A site that mixes exposed hydrocarbon with charged side chains poses a chemical problem: a binder has to cover the greasy parts without stripping water from charges it cannot pair. Here that site belongs to a Cytophagales cAMP-binding domain, of the kind found in CRP or the regulatory subunits of cAMP-dependent protein kinases, and the binder is a three-helix miniprotein of 65 residues.

Target sequence: MKKTFNFKFKNLALLIMFDLFIQAVKGIHPISAKIQRDLERRLVKTNHEAGEIIIPIGKVNDKLYFIEEGMVRCFYHKKEKGKNVEMTSWLINDFNFVYVPHSFIAQSPSVEAVETLEPTTLISISYEALQELYQKYHEAAYIGRLITEMYLVMYDERVRSLRMMSAKDRHDAFKDNFPVIYEKASKKHIASFLGLTPETLSRIRAKSDD

Starting binder sequence: SIEELLEKFNELIEKFDENETEETFLEAFRKGAEVAEEIYKNGRDPKLIDRLLSSFRELRRIARR

In silico complex, binder last:
């Protein structure tokens, strides 16, 4: 059975190599078979241990990443009272695209790092390959714009939440929208992401025991 | 509804789990692709995409074991 399945399913092995990436795209917009095949030829899958730096501070972010399974954070350094403190800008898990926008879009050195927080499988495409697809296919460029707009809205909402929402409202929204990250990430990283001290986070969580 | 389509997709994954053939795999995979199209048509809800991809990952897990 297993051997017969593997033999009969040779084409299916190729079908499932990047299937989560492809179906994520298809949930956003249809993609022609021709474009899908060209895209798949340019995709790379990599596996990472917890604590790996995927994009180092000071390096150009030259790839767009998709998390097939795992969790990452984006962080930068902030000087507080003469000491460097790590500040979490994003916590991101399964089925999300990941990049540092200023670095990827402008192809300039990143002020942020991307680090895995657990064993993580990534699918990636280089900036150059993505630009080639955009130039070759109007449909690919349109899809790239749609994905970028979806994440632009997420960045806009984050800025608004930090500037205009109470600590409790930010916490409650995060818990509701990202329950897996809420349960798995360290309190330190969650507090940093929400713009809170760990002590304030603990007080809010104690009052929100639902 | 998309909810009903997602339930049907999961049922076909269970059918494939019970009888692992190319035909049962493709039946499940095509239903999943249909759900993706319906999510696109109905506002591209990220939470529905997330659920869809969780189901596709389960289908792949069964196929590769």
């Amino acid at each position: 059975m297993k051997k017969t399945f593997n033999f009969k399913f040779k084409n299916l092995a190729l079908l499932i190599m990047f299937d989560l990436f492809i179906q994520a795209v298809k949930g956003i917009h249809p993609i022609s078979a021709k474009i899908q095949r060209d895209l798949e030829r340019r995709l790379v899958k990599t596996n990472h241990e917890a604590g790996e730096i995927i994009i180092p501070i000071g390096k150009v972010n030259d790839k767009l990443y998709f998390i097939e399974e795992g969790m990452v954070r984006c962080f930068y350094h902030k000087k507080e009272k003469g000491k460097n403190v790590e500040m979490t800008s994003w916590l991101i898990n399964d089925f999300n695209f990941v990049y540092v926008p200023h670095s990827f879009i402008a192809q300039s050195p990143s002020v942020e790092a991307v680090e895995t927080l657990e064993p993580t499988t990534l699918i990636s495409i280089s900036y150059e390959a993505l630009q080639e697809l955009y130039q070759k296919y109007h449909e690919a460029a349109y899809i790239g714009r749609l994905i970028t707009e979806m994440y632009l809205v997420m960045y806009d909402e984050r800025v608004r939440s930090l500037r205009m929402m109470s600590a409790k409202d930010r916490h409650d929204a995060f818990k509701d929208n990202f329950p897996v990250i809420y349960e798995k990430a360290s309190k330190k990283h969650i507090a940093s992401f929400l713009g809170l001290t760990p002590e304030t986070l603990s007080r809010i969580r104690a009052k929100s025991d639902d | 509804s998309i909810e009903e389509l997602l339930e049907k997709f999961n049922e076909l994954i269970e059918k494939f789990d019970e009888n692992e053939t190319e035909e049962t795999f493709l039946e499940a995979f095509r239903k999943g692709a249909e759900v993706a199209e319906e999510i696109y048509k109905n506002g591209r809800d990220p939470k529905l995409i997330d659920r869809l991809l969780s189901s596709f990952r389960e289908l792949r897990r069964i196929a590769r074991r």

Every structure and every effect on binding is a computed prediction, and none is measured. Each trial makes one or more replacements in the template, the best binder so far.

Trial 1 changes F to Y at position 29, where the binder's second helix rests against target L15 and D19. Relative to the template, the replacement makes the predicted interaction much weaker. The tyrosine lies on target I16 and D19, the binder shifts, and binder Y40 loses its backbone hydrogen bond to target G27. The added hydroxyl may be hard to accommodate in the original arrangement.

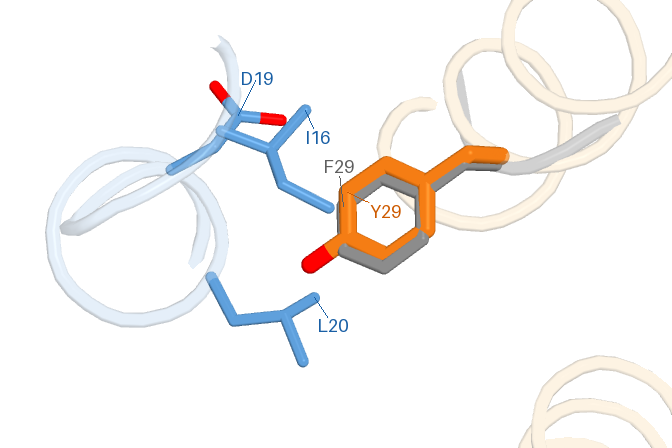
F to Y at position 29 near target I16, D19 and L20, with the old binder laid onto the new pose, the old side chain gray, the new one orange and target residues blue. Here and below, any dashes link polar atoms that lie close in one sampled model; only those that persist from model to model count as bonds in the text.

Trial 2 changes E to K at position 37, a second-helix residue with no steady target contact. What this does in the model is boost binding, and the variant becomes the template. The lysine meets target G27, and in a shifted pose binder F29 gains target I22 and Q23. Reversing the charge near target K26 may help less than the shift itself, since lysine offers no attraction to another lysine.

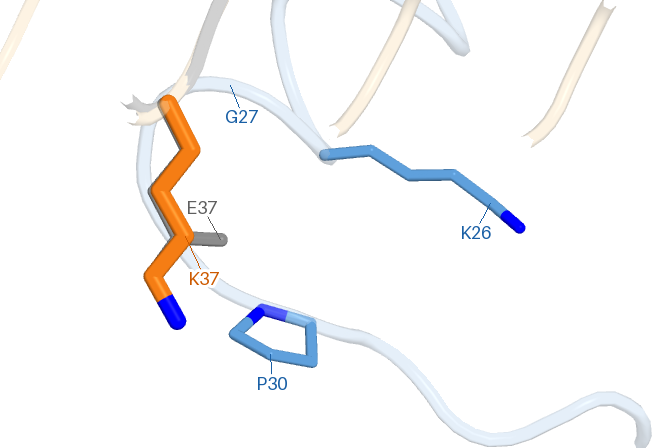
E to K at position 37 near target K26, G27 and P30, with the old binder laid onto the new pose.

Trial 3 changes L to Y at position 26 and L to V at position 53, where the leucines touch target L12 and F95 respectively. Assessed against the target, the variant shows a gain in predicted affinity, and both replacements carry forward. Each new residue keeps the same partner, while binder R57 picks up target E69. These contacts do little to explain the gain, and neither replacement can be credited alone.

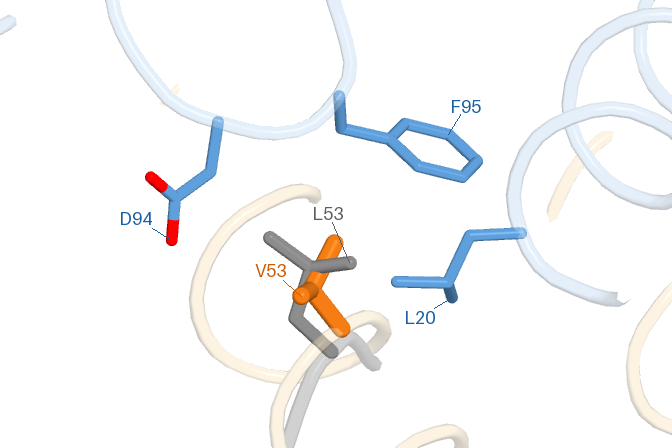
L to V at position 53, with target L20, D94 and F95.

Trial 4 changes Y to R at position 40, whose ring lies against target G27, I28, F95 and M150. Predicted affinity stands far below that of the template. The variant cannot be placed reliably on the target, so there are no new contacts to read. A flexible, charged side chain is probably a poor substitute for a ring in these largely nonpolar surroundings.

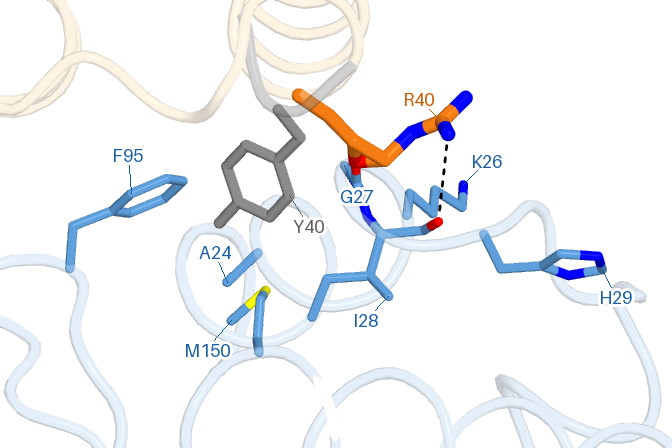
Y to R at position 40, with target G27, I28, F95 and M150.

Trial 5 changes E to T at position 20 and E to D at position 22. Binder E20, in a loop, only grazes target K8 and F9, while binder E22 rests on target F9 and L12. Together the replacements make the modelled interaction weaker than the template's. The threonine hydrogen-bonds to the backbone of target K3, the aspartate meets target F5, and binder F16 leaves target F9. Poorer coverage of target F9 and L12 may be the cost.

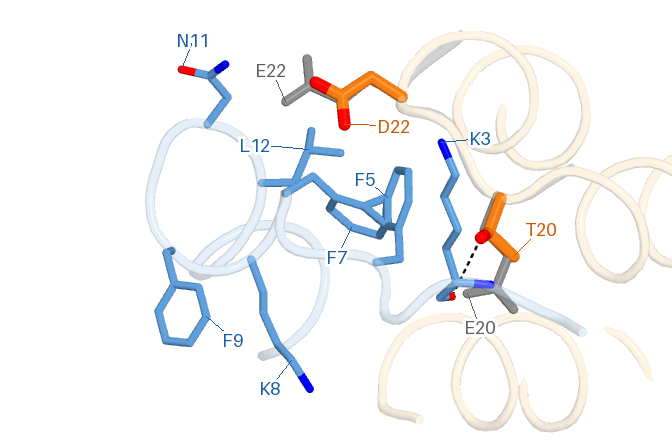
E to T at position 20 and E to D at position 22, with target K3, F5, F9 and L12.

Trial 6 changes R to K at position 60, on the third helix, where the arginine forms salt bridges with target D19 and E68. The predicted effect is to reduce binding sharply. Lysine keeps those bridges and reaches target I16 and the backbone of M17, while binder K37 loses target G27. Positive charge alone seems insufficient, perhaps because arginine's longer reach and flat hydrogen-bonding group fit these acids better.

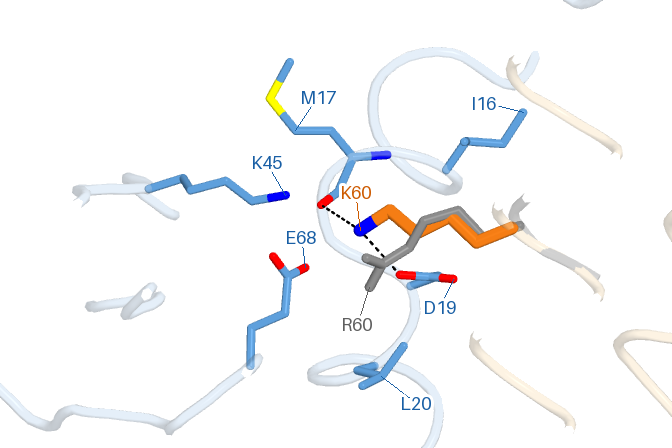
R to K at position 60, with target I16, M17, D19 and E68.

Trial 7 changes P to H at position 46 and R to F at position 60. The proline touches target N177 and F178, and the arginine pairs with target D19 and E68. For this variant the calculation gives a large loss in affinity. Histidine retains only target F178, and phenylalanine lies on target D19 and L20 without any salt bridge. Leaving the acids unpaired is a plausible cause, though the histidine may contribute.

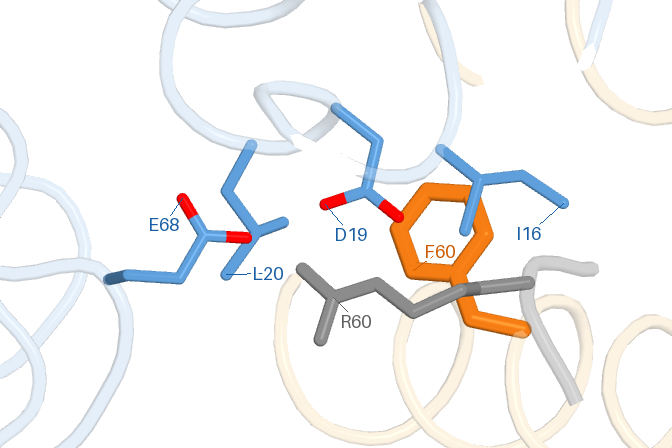
R to F at position 60, with target I16, D19, L20 and E68.

Trial 8 changes F to L at position 16 and I to P at position 49, which contact target F9 and F95 respectively. Expected affinity falls far below the template's. The leucine has no steady partner, the proline stays on target F95, and the pose shifts so that binder F29 loses target I22 and Q23. Either the missing ring or a proline disturbing the third helix could be responsible.

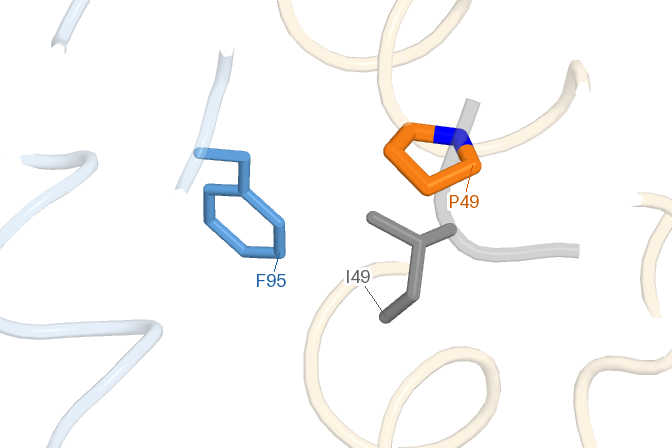
I to P at position 49 beside target F95, with the old binder laid onto the new pose.

Trial 9 changes E to P at position 20 and F to R at position 29. The glutamate brushes target K8 and F9, while the ring spreads across target L15, D19, I22, Q23 and K26. Compared with the template, the pair makes the computed interaction much weaker. Proline meets target F5 and F7, and arginine forms a salt bridge with target D19, but binder E22, F25 and Y26 all leave target L12. The new charge pair apparently cannot repay the lost packing.

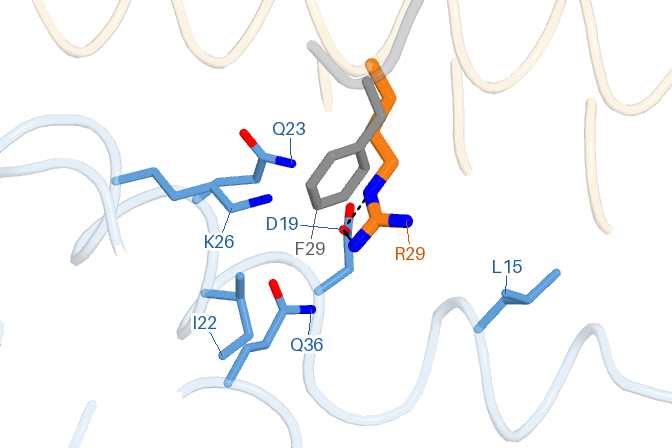
F to R at position 29, with target L15, D19, I22, Q23 and K26.

Trial 10 changes E to V at position 22 and R to L at position 64. The glutamate covers target F9 and L12, and the arginine touches target I16 near the like charge of target K45. What the pair does, by prediction, is reduce binding. Valine keeps only target F9, and leucine stays on target I16. Any relief from repulsion seems outweighed, possibly by the shorter reach at position 22.

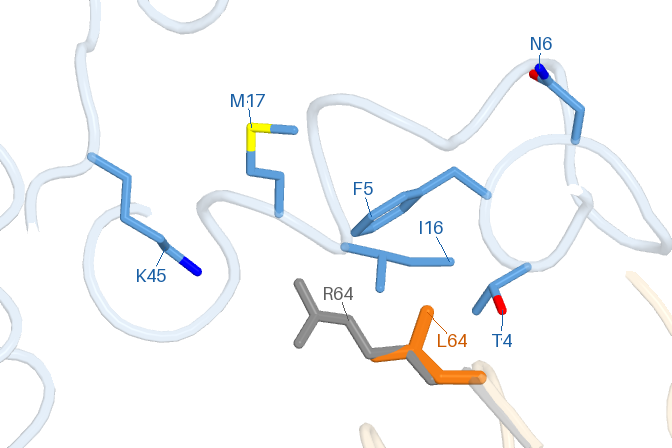
R to L at position 64, with target I16, M17 and K45.

Trial 11 changes R to T at position 60, the binder's partner for target D19 and E68. Modelled against the target, the variant shows a large loss in affinity. Threonine hydrogen-bonds to target D19 but has no contact with target E68. A short, neutral side chain probably cannot serve this acidic patch.

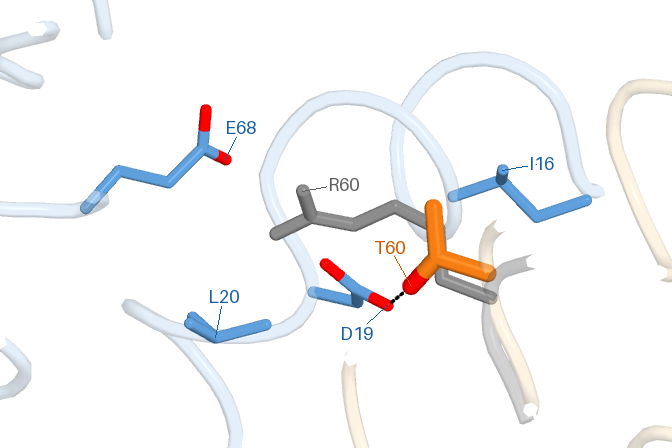
R to T at position 60, with target I16, D19, L20 and E68.

Trial 12 changes R to Y at position 60, again replacing the residue that bridges target D19 and E68. Computed affinity stands far below that of the template. Tyrosine lies on target I16 and D19 and hydrogen-bonds to target Q23. Bulk and a hydroxyl apparently do not substitute for arginine's combination of charge and shape.

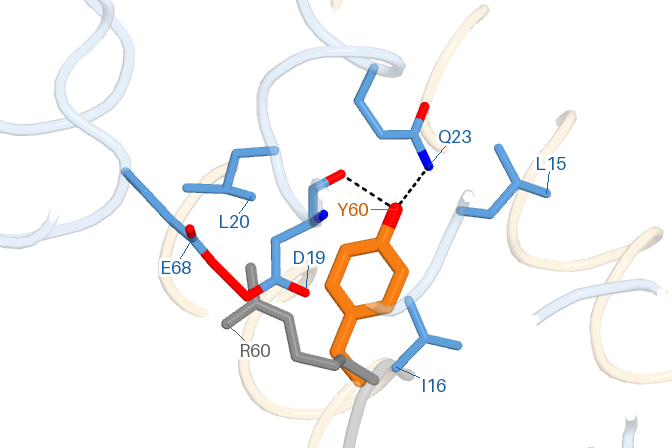
R to Y at position 60, with target I16, D19, Q23 and E68.

Trial 13 changes F to R at position 29 and K to S at position 47. The ring covers the target helix from L15 to K26, and the lysine skims target D176, N177 and P179. Relative to the template, the predicted interaction is much weaker. Arginine pairs with target D19, serine just reaches target N177, and binder E22 and Y26 leave target L12. The resemblance to trial 9 points toward position 29, although neither trial isolates it.

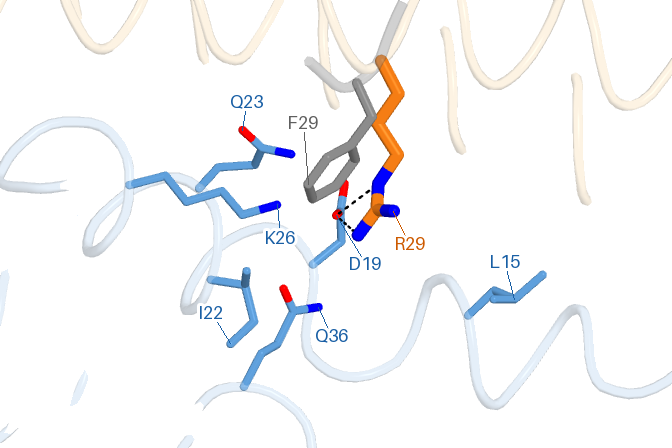
F to R at position 29, with target L15, D19, I22, Q23 and K26.

Trial 14 changes Y to Q at position 40 and R to H at position 44. The tyrosine contacts target G27, I28, F95 and M150, while the loop arginine hydrogen-bonds to target N96 and the backbone of F95. Their joint effect in the model is to reduce binding greatly. Glutamine keeps only target M150, and histidine touches target M150 and M154 without those hydrogen bonds. Lost ring packing and lost polar contacts may both matter.

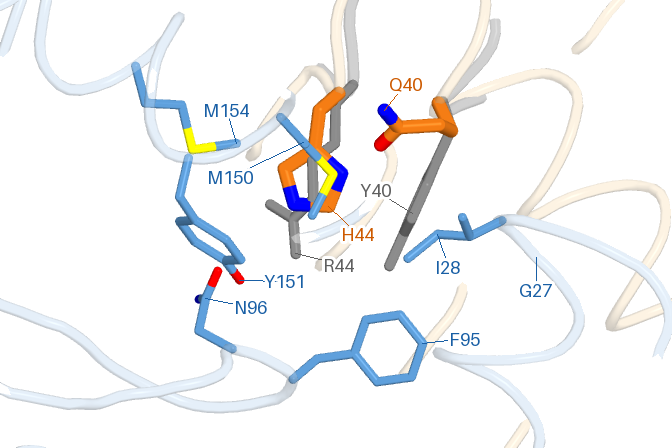
Y to Q at position 40 and R to H at position 44, with target I28, F95, N96, M150 and M154.

Trial 15 changes F to D at position 25 and R to N at position 44. The ring sits on target L12 and I16, and the arginine bonds to target N96 and the backbone of F95. The predicted result is a large loss in affinity. No dependable pose emerges, so contacts cannot explain it. A carboxylate facing hydrocarbon is a reasonable suspect, but its effect cannot be separated from the asparagine's.

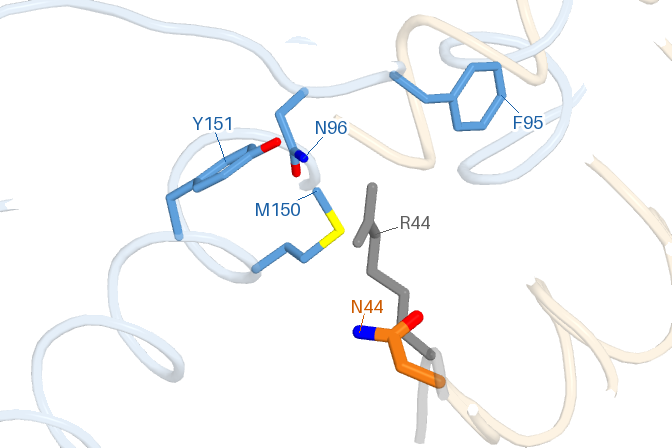
R to N at position 44 near target F95, N96, M150 and Y151, with the variant laid onto the earlier design's pose.

Trial 16 changes A to L at position 36 and I to M at position 49. The alanine scarcely reaches target Q23 and G27, and the isoleucine rests on target F95. Predicted affinity stands above that of the template, and this variant takes its place. Leucine contacts target L20, A24 and F95, while methionine stays on target F95. The pose shifts, bringing binder Y26 and F29 onto target I16. Fuller coverage of nonpolar surface is the likely benefit, though the gain belongs to the pair.

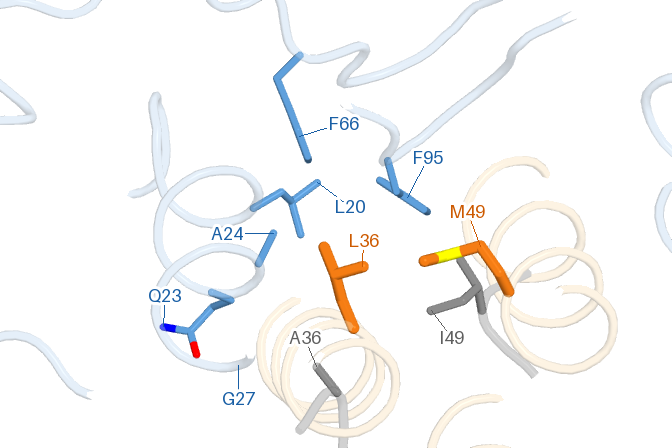
A to L at position 36 and I to M at position 49, with target L20, A24, F66 and F95.

Trial 17 changes S to D at position 54, which makes only glancing contact with target V180. The replacement makes the modelled interaction neither clearly stronger nor weaker, and the template stays. Aspartate is just as loosely associated with target V180, which suggests that its charge remains mostly in water.

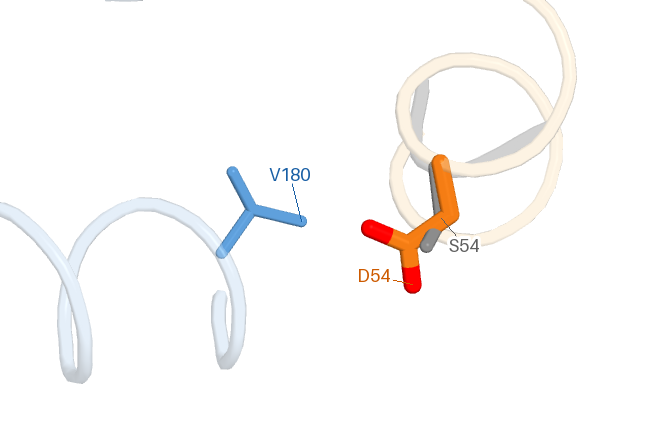
S to D at position 54, with target V180.

Trial 18 changes K to V at position 47 and S to F at position 54. In this template the lysine forms a salt bridge with target D176 and touches target N177, while the serine grazes target V180. What the pair does is leave predicted binding about as it was, and neither replacement is kept. Valine retains target N177 without the bridge, and phenylalanine hardly engages target V180. Both positions seem peripheral, unless their effects cancel.

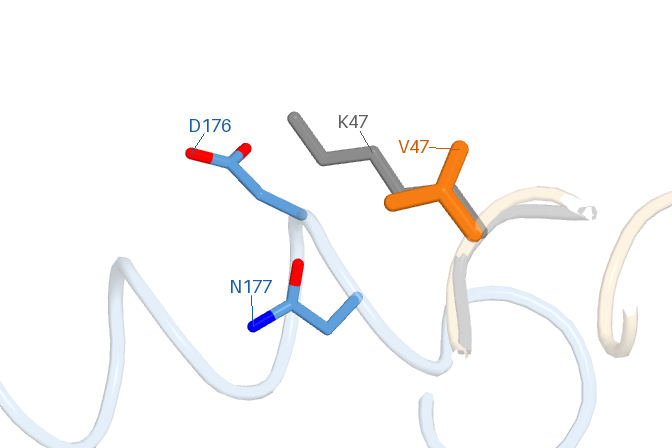
K to V at position 47, with target D176 and N177.

The best design is the variant from trial 16, whose interface is confidently modelled and whose predicted binding is far better than the start's. It carries Y26, L36, K37, M49 and V53.

Final binder sequence: SIEELLEKFNELIEKFDENETEETFYEAFRKGAEVLKEIYKNGRDPKLMDRLVSSFRELRRIARR

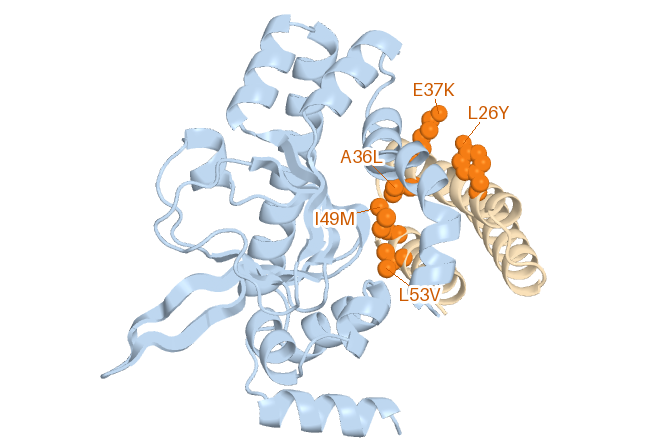
The whole final complex, with the target pale blue, the binder pale orange and side chains that differ from the start shown as orange spheres.

The predictions favor a binder that covers the target's nonpolar helical face with large side chains. Binder F16, E22, F25, Y26 and F29 lie along target F9, L12, I16 and L20. Phenylalanine is preferred at position 29, where even an added hydroxyl is costly, and variants that shorten position 22 or put an acid at 25 fare worse, though always alongside another replacement. Around target F95, the favored arrangement has hydrophobic binder residues L36, M49, L52, V53 and F56, together with the ring of Y40. Beside this cluster, lysine is preferred to glutamate at position 37.

Among polar contacts, the predictions most clearly favor arginine at position 60, where lysine, threonine and tyrosine each fall far short. Its partners depend on the pose: it bridges target D19 and E68 when those replacements are tested, but in the final complex it pairs with target E69 and bonds to the backbone of target E68. Binder R57 and R64 also meet target acids, and binder R44 hydrogen-bonds to target N96, though their individual worth is untested. Positions 47 and 54 appear to leave room for variation. The changes to avoid, on these predictions, are trading interface rings for charged or smaller residues, giving up binder R60 and, less certainly, putting proline at position 49.